Editing a nanobody against an elongation factor G-binding protein

The target is the C-terminal treble-clef zinc-finger domain-containing region of a bacterial elongation factor G-binding protein: MFRIESEKELLRAFRSRDRKHVELPKGTQLPLFVRNYLSWVDPYGVRVFLVFVAPGGKQATGIAFRRDQQGDPALAPKMCDWCRTSTDAEIGLLTTDVDSKRRVGVNLCLDLRCGERLEAQADRSGRSLQDDTAQLIERMARFASEALGYAPGSDA

The starting nanobody is: DVQLQESGGGSVQAGGSLTLSCTASGLDFRYAILGWYRQAPGKERELIATIGGDGDTDYKDSVQGRFIITRDNTGDNTKSTVTLQMNRLKPEDTAVYYCNTNVLNNIRQTWGQGTRVTVSS

A model of the two together, with the target as the first chain:
Amino acid sequence: MFRIESEKELLRAFRSRDRKHVELPKGTQLPLFVRNYLSWVDPYGVRVFLVFVAPGGKQATGIAFRRDQQGDPALAPKMCDWCRTSTDAEIGLLTTDVDSKRRVGVNLCLDLRCGERLEAQADRSGRSLQDDTAQLIERMARFASEALGYAPGSDA
Amino acid sequence: DVQLQESGGGSVQAGGSLTLSCTASGLDFRYAILGWYRQAPGKERELIATIGGDGDTDYKDSVQGRFIITRDNTGDNTKSTVTLQMNRLKPEDTAVYYCNTNVLNNIRQTWGQGTRVTVSS
Repeated sequence: MFRIESEKELLRAFRSRDRKHVELPKGTQLPLFVRNYLSWVDPYGVRVFLVFVAPGGKQATGIAFRRDQQGDPALAPKMCDWCRTSTDAEIGLLTTDVDSKRRVGVNLCLDLRCGERLEAQADRSGRSLQDDTAQLIERMARFASEALGYAPGSDA
Repeated sequence: DVQLQESGGGSVQAGGSLTLSCTASGLDFRYAILGWYRQAPGKERELIATIGGDGDTDYKDSVQGRFIITRDNTGDNTKSTVTLQMNRLKPEDTAVYYCNTNVLNNIRQTWGQGTRVTVSS
């Protein structure tokens, strides 16, 4: 669990290149308390925002994704690369800019509500929600480190 | 839909105690974090206490040691009751108190109507 005390703190979690795209839902009240990670979709359904704290980290990491709306449903991905759900979710390509020349993408739940789906799976299957949530956060952190250059524990 | 109902507000003299209650319903609260906010006249809403599904608590410095947050879920976790025991109340504790929950990993918030606490000197 972590807190976000102000909008300034929330925006600081994102890279400077992404901050201009971050839109809070109307009426959002700070401070926020966050159970595992925070996600939301912009009002137009084009961008998906993610805020989390990497394992062993102290500061929030923010990622601004675009929904890459590709045309052919027959070629659409069937499984979220992070939470591994393949049912009850719309799965698609979420992309983000690495720099001015490069974009990267991963096939994810388009709403990033992976945590709710893991809870539902744990209820049905007897899987450890704690373990599955830890794996989800680890995959977020690995993506941030490997694709976007976030330090994976610079205090180590 | 999540529904939140605060109760237990009232007037008390400085040094007194009050117990606030919040009933949350409408979702599964097994893993939810619940929290208390307050808003004094002319001030911004502030987060003063939280309690997680495992019972882990956190307090703002101004209430640490005076306020105690506790929670109790129904056996099926479809309702959660969160209590804020407020001791050694001061006039600066005068505010409308709101409960809130983070049931989902989502920025959307659900608020109750609040309960008023007045502490007279």

The site on the target centres on strands carrying Leu32, Phe33 and Tyr37 through Val41. Around them lie loops bearing Pro25, Gln29, Pro31 and Arg35, the N-terminal Met1 and Arg3, and an acidic helical stretch with Glu116, Glu119 and Asp123, close to Arg113. The nanobody's CDR3 runs along the strands, while CDR1 reaches toward the acidic helix.

All structures and effects on binding here are a model's reasonable guesses, and none is a measurement. Numbering is sequential along each chain, with no antibody scheme applied. Each round edits the incumbent, the best design so far, and is compared with it.

Round 1. I33T/N105Q changes two binder loops. Ile33 in CDR1 rests against the target's Met1, Phe33 and Arg35. Asn105 in CDR3 lies on target Tyr37 and hydrogen-bonds through its backbone to target Ser39. My read on I33T/N105Q is a large predicted loss in affinity. The variant cannot be placed reliably on the target. Threonine offers less nonpolar surface and glutamine needs more room, so either could be responsible. The starting design stays.

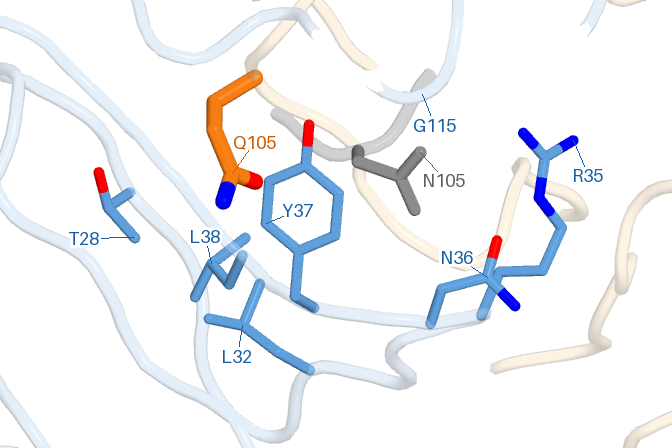
N105Q overlaid on the earlier pose near target Arg35, Tyr37 and Leu38, with the old side chain gray, the new one orange and target residues blue. Here and below, any dashes link polar atoms that lie close in one sampled model; the discussion ignores those that don't recur across predictions.

Round 2. L34R/T101E puts charges at Leu34 in CDR1 and Thr101 in CDR3, both of which only graze target Phe33. With L34R/T101E, predicted binding weakens sharply. No trustworthy complex emerges, and such faint original contacts do not explain why. Residue 34 usually points into a nanobody's core, so arginine may disturb the fold. Both edits are dropped.

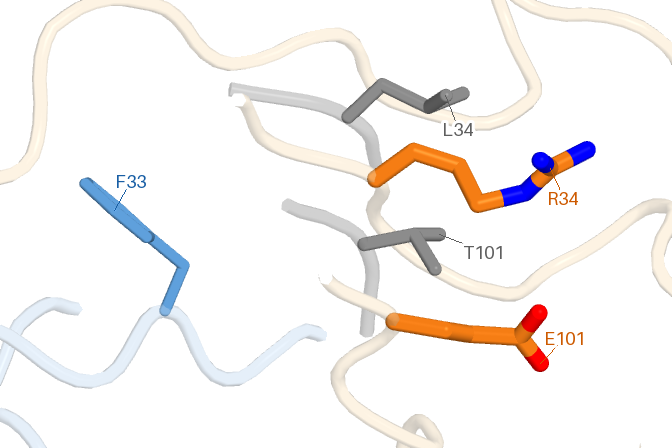
L34R/T101E beside target Phe33.

Round 3. D58V/I107L alters the CDR2 residue Asp58, which forms a salt bridge with target Arg3, and the CDR3 residue Ile107. The isoleucine sits among target Pro25, Thr28, Leu32, Leu38 and Trp40, pairing its backbone with Ser39. Following D58V/I107L, the modelled complex shows badly impaired binding. Its geometry becomes uncertain. Valine cannot keep the salt bridge, and leucine branches differently from isoleucine, but I cannot separate the effects. The incumbent stands.

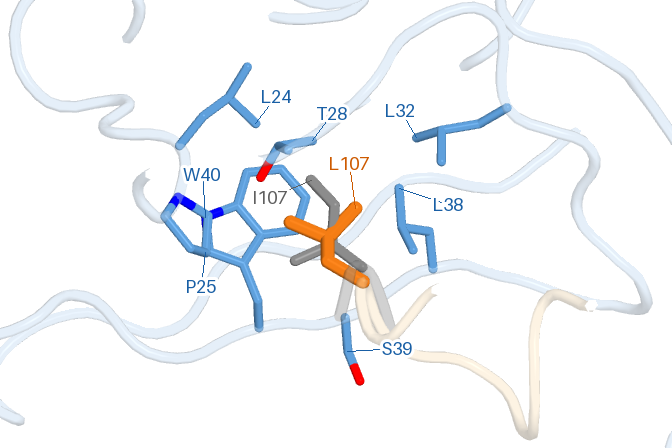
I107L among target Pro25, Leu32, Leu38 and Trp40.

Round 4. N100Q/N102Y enlarges two CDR3 asparagines that touch target Phe33. Asn102 also hydrogen-bonds to that residue's backbone. If N100Q/N102Y is applied, binding is expected to go down steeply. The binder no longer settles into a convincing position. Bulkier side chains may crowd the phenylalanine, and tyrosine lacks the amide that reaches its backbone. Neither edit is kept.

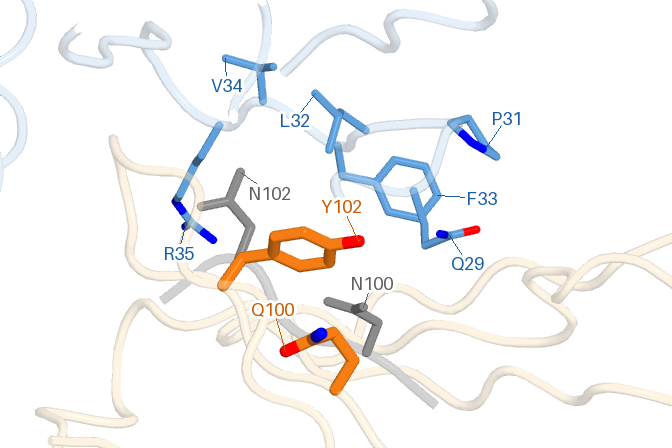
N100Q/N102Y near target Pro31, Leu32 and Phe33.

Round 5. N102Q/I107P changes the binder's amide at target Phe33, together with the isoleucine lodged among target Pro25, Leu32, Leu38 and Trp40. In the event of N102Q/I107P, predicted affinity increases. Gln102 keeps both the contact with Phe33 and the hydrogen bond to its backbone. Pro107 meets target Leu24, Pro25, Leu32 and Trp40 but, having no backbone NH, gives up the pairing with Ser39. Binder Leu104 gains target Arg35, while binder Tyr37 loses target Pro31. Proline may stiffen CDR3 in a useful shape, though the credit belongs to the pair. This is the new incumbent.

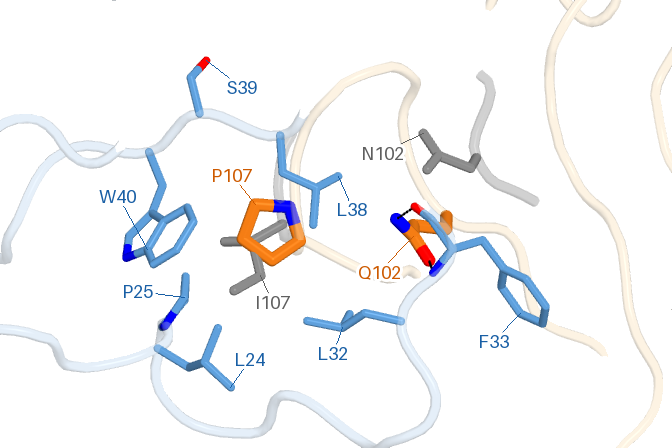
N102Q/I107P with target Pro25, Leu32, Phe33 and Trp40.

Round 6. D58V/Q102W replaces the binder's salt-bridge partner for target Arg3 and the glutamine bonded to the backbone of target Phe33. Here I read a large loss in predicted affinity. There is no dependable complex to inspect. Both polar interactions are probably at risk, and an indole needs far more space than an amide. D58V has now accompanied two losses without being tested alone. The incumbent is unchanged.

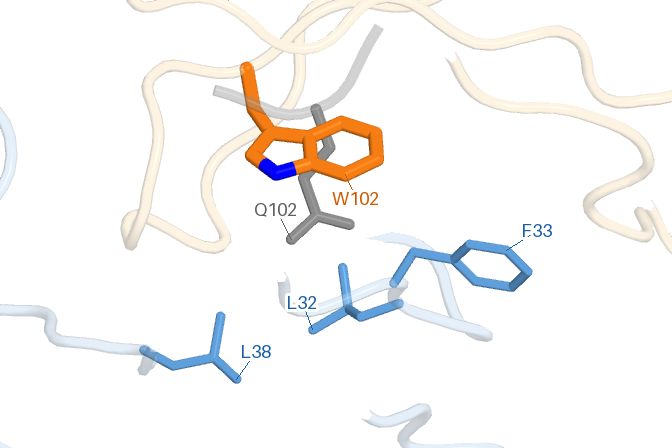
Q102W near target Leu32, Phe33 and Leu38.

Round 7. N105G removes the CDR3 side chain lying on target Tyr37, at a position whose backbone pairs with target Ser39. With N105G, computed binding weakens greatly. The model cannot say where the variant sits. Glycine gives up the tyrosine contact and adds flexibility, which this version of the interface may be unable to absorb. The edit is set aside.

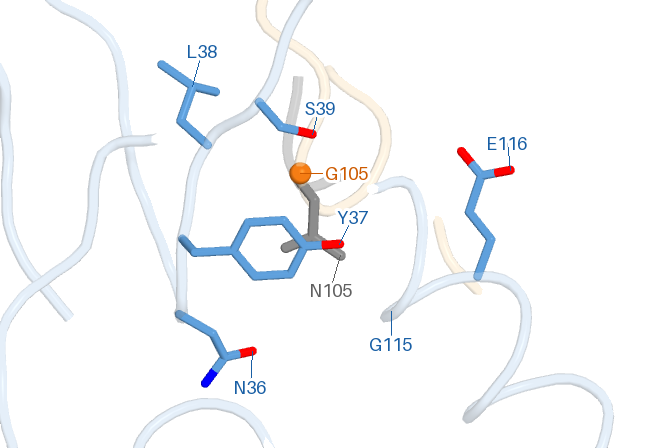
N105G near target Tyr37, Leu38 and Ser39.

Round 8. Q102R changes only the binder glutamine that touches target Phe33 and bonds to its backbone. Following Q102R, the complex shows severely impaired binding in the prediction. It has no well-defined arrangement, and this time position 102 alone is responsible. Arginine can donate hydrogen bonds, so I suspect its length and charge suit the nonpolar surroundings of target Leu32 and Phe33 poorly. Gln102 stays.

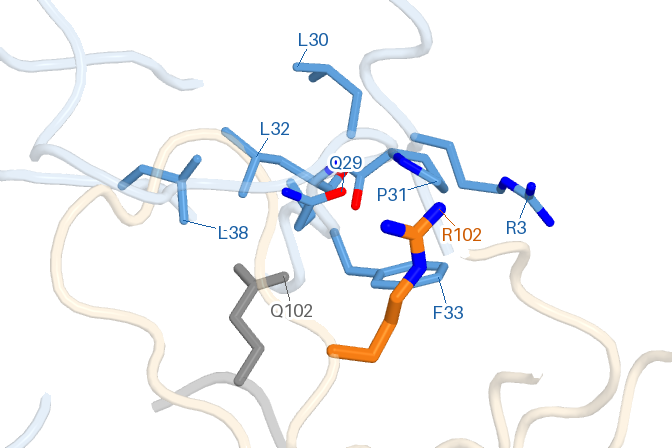
Q102R overlaid on the earlier pose near target Pro31, Leu32 and Phe33.

Round 9. T50L/Q102F makes two binder neighbours of target Phe33 more hydrophobic: Thr50 in CDR2, which leans on it, and Gln102, which also bonds to its backbone. If T50L/Q102F is applied, predicted binding goes down a long way. No credible docking remains. Phenylalanine cannot supply the side-chain hydrogen bond, and both replacements add bulk. Every aromatic tried at 102 has been part of a loss, though always alongside another edit. The incumbent holds.

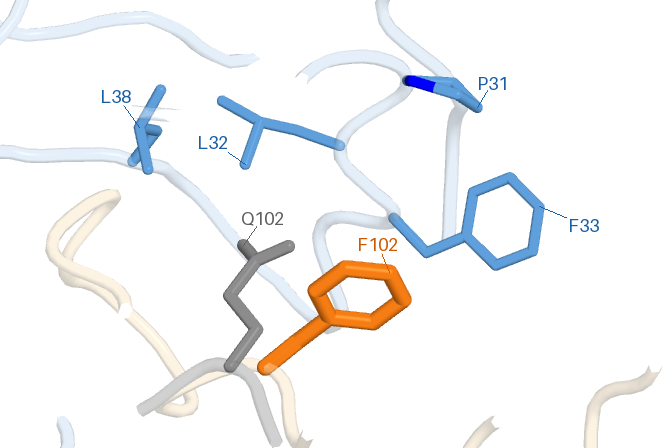
Q102F near target Pro31, Leu32, Phe33 and Leu38.

Round 10. N105F/Q109Y places aromatics at two CDR3 positions. Asn105 contacts target Tyr37 and Ser39, while Gln109 lies against target Gln29 and hydrogen-bonds to its backbone. In the event of N105F/Q109Y, affinity is expected to decrease substantially. The binder's placement becomes unreliable. Either ring could push CDR3 out of register with the target, and neither edit goes forward.

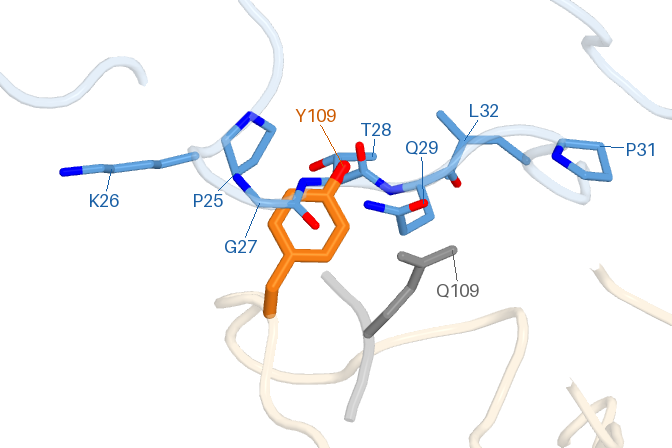
Q109Y overlaid on the earlier pose near target Thr28, Gln29 and Leu32.

Round 11. Q109Y now comes alone, replacing the binder amide that bonds to the backbone of target Gln29. My read is again a large predicted loss in affinity. The complex is ill-defined, so this edit is enough to account for the previous round, leaving N105F unresolved. Tyrosine probably cannot put its hydroxyl where glutamine puts its amide. Gln109 is retained.

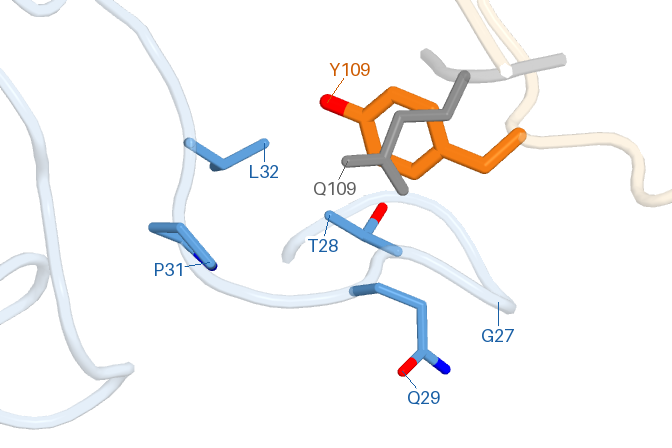
Q109Y overlaid on the earlier pose beside target Gly27, Thr28 and Gln29.

Round 12. V103R introduces a long, positive side chain in CDR3 where valine just brushes target Glu116. With V103R, modelled binding improves. The only notable new neighbour of Arg103 is target Arg113, a like charge, so the contacts do not explain the gain. A general attraction to the nearby acidic helix is plausible. V103R joins the incumbent.

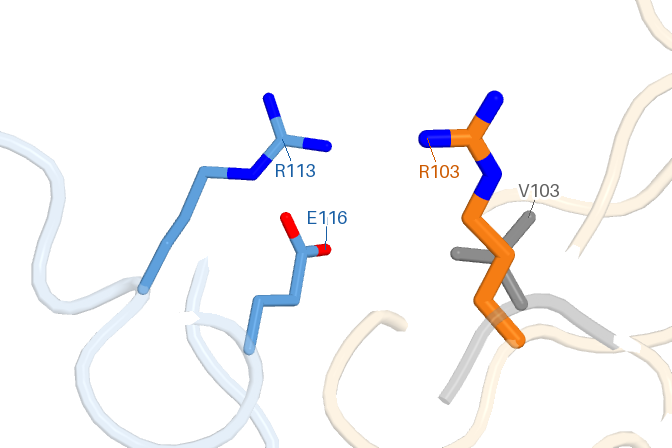
V103R near target Arg113 and Glu116.

Round 13. G52D/R108Y alters Gly52 in CDR2, which has no consistent target contact, and Arg108 in CDR3, which sits near the similarly charged target Arg113. Following G52D/R108Y, the predicted complex shows improved binding. Asp52 touches target Met1, and Tyr108 lies against target Pro25 and Trp40. Binder Arg103 now contacts target Glu116 and forms a salt bridge with Glu119, although binder Asn106 loses a hydrogen bond to target Ser39. Trading repulsion for aromatic packing is an attractive explanation, but neither edit is isolated. Both are carried forward.

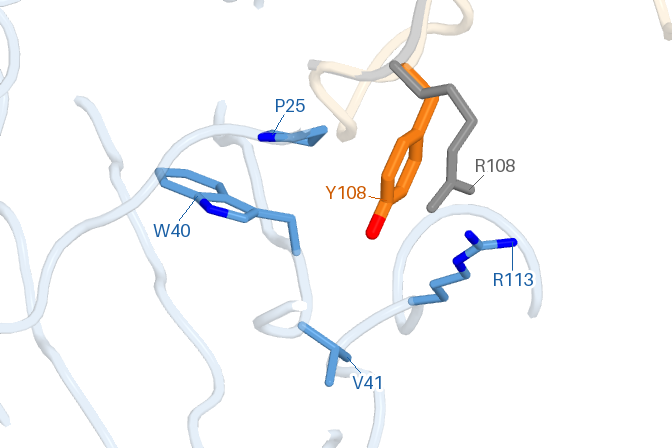
R108Y with target Pro25, Trp40 and Arg113.

Round 14. P107A removes the ring of the binder proline nestled against target Pro25, Leu32 and Trp40. If P107A is applied, binding is predicted to stay about flat. Ala107 keeps those neighbours, and its backbone hydrogen-bonds to target Thr28 and Ser39. Binder Asn106 also gains a bond to target Glu116. The added hydrogen bonds may offset the lost rigidity, and proline is evidently dispensable in this setting. With no clear gain, the incumbent keeps Pro107.

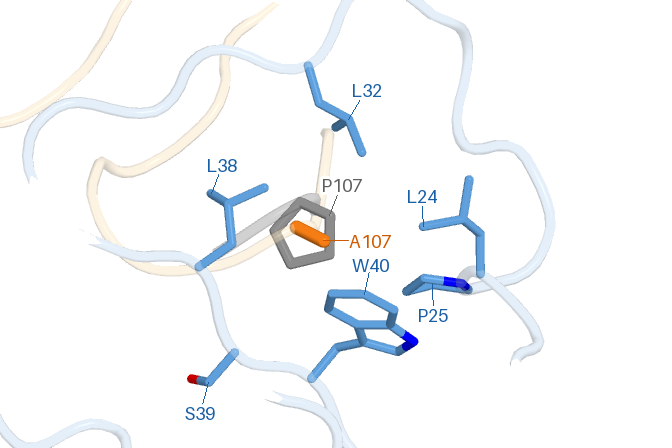
P107A among target Pro25, Leu32, Ser39 and Trp40.

Round 15. Q102N/N106H shortens the binder amide bonded to the backbone of target Phe33 and replaces Asn106, which lightly contacts target Leu38, Ser39 and Glu116. In the event of Q102N/N106H, predicted affinity decreases markedly. Asn102 still touches Phe33 but loses the hydrogen bond. His106 bonds to target Arg113, while binder Pro107 leaves target Leu32 and binder Tyr108 leaves target Trp40. Asparagine made that backbone bond in the starting design, so its reach may depend on the surrounding loop, or histidine may be shifting CDR3. The pair is discarded.

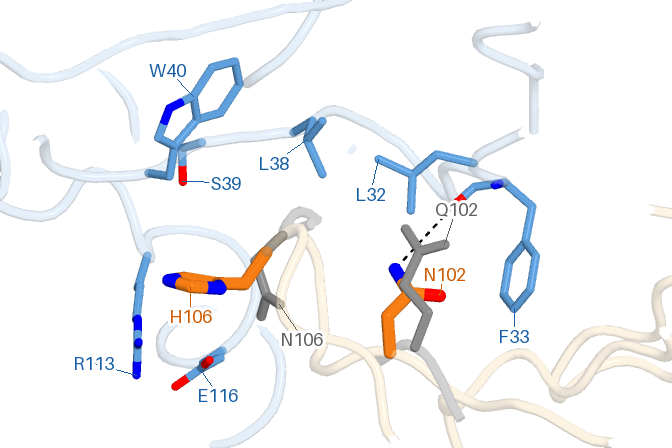
Q102N/N106H near target Phe33, Trp40 and Arg113.

Round 16. N105G returns, on an incumbent that has since acquired V103R and G52D/R108Y. Binder Asn105 still lies on target Tyr37 and pairs its backbone with target Ser39. My read on N105G here is a predicted gain in affinity. Gly105 preserves the pairing without the Tyr37 contact. Binder Leu104 gains target Phe33, and binder Ile33 loses target Met1. This reverses round 7, perhaps because Arg103 and Tyr108 now hold the loop on either side, letting glycine's freedom improve the fit. The edit enters the incumbent.

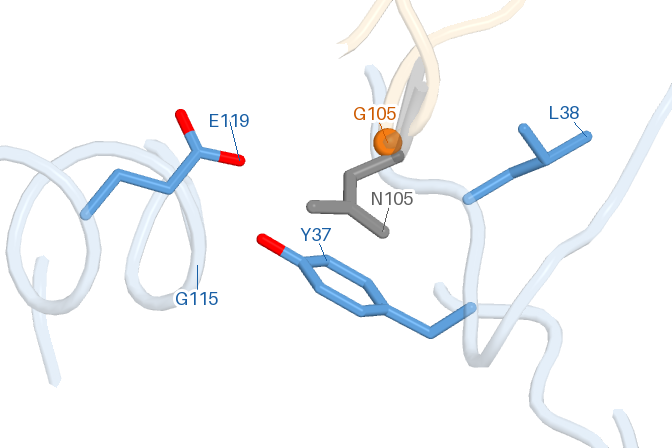
N105G near target Tyr37, Leu38 and Glu119.

Round 17. R103H/N106A changes binder Arg103, which contacts target Glu116 and forms a salt bridge with Glu119, and binder Asn106, which skims target Leu38, Ser39, Arg113 and Glu116. With R103H/N106A, computed binding weakens. His103 keeps the Glu116 contact but loses the salt bridge, and Ala106 remains marginal. Binder Pro107 picks up target Leu24 and Leu38, apparently without making up the difference. Histidine's shorter reach and mostly neutral state are the likely cause, though N106A may contribute. The incumbent stays.

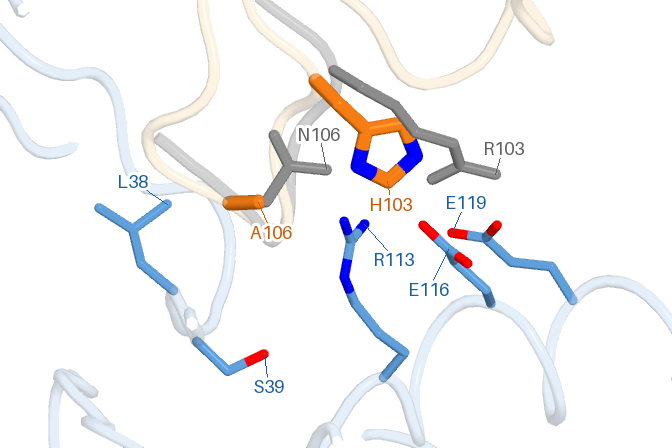
R103H/N106A near target Arg113, Glu116 and Glu119.

The best design overall comes from round 16 and carries G52D/N102Q/V103R/N105G/I107P/R108Y. It is predicted to bind far better than the start, with a confidently modelled interface. Its sequence is: DVQLQESGGGSVQAGGSLTLSCTASGLDFRYAILGWYRQAPGKERELIATIDGDGDTDYKDSVQGRFIITRDNTGDNTKSTVTLQMNRLKPEDTAVYYCNTQRLGNPYQTWGQGTRVTVSS

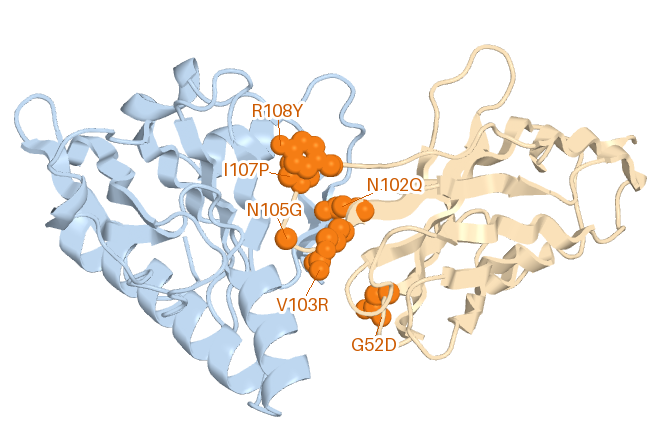
The whole final complex, with the target pale blue, the binder pale orange and side chains that differ from the start as orange spheres.

The predictions favor a binder that surrounds target Phe33, here with Ile33, Leu47, Thr50 and Leu104, and uses amides to reach exposed target backbone: Gln102 to Phe33 and Gln109 to Gln29. The target's Pro25, Leu32 and Trp40 patch suits a compact proline or alanine at binder position 107, with tyrosine beside it at 108. At binder position 105 the backbone pairing with target Ser39 persists through the improvements, and glycine is favored only in the later design, perhaps because the loop is better anchored.

Around this core, the models favor complementary charges. Binder Arg103 pairs with target Glu119, Arg30 with target Asp123, and Asp58 with target Arg3. In the final complex, binder Asp52 and Asp54 also engage target Arg35.

The clearest things to avoid are arginine at binder position 102 and tyrosine at 109, each a large predicted loss on its own. Aromatics at 102, charges at 34 and 101, and removal of Asp58 or Arg103 also look unfavorable, although that evidence comes only from paired edits.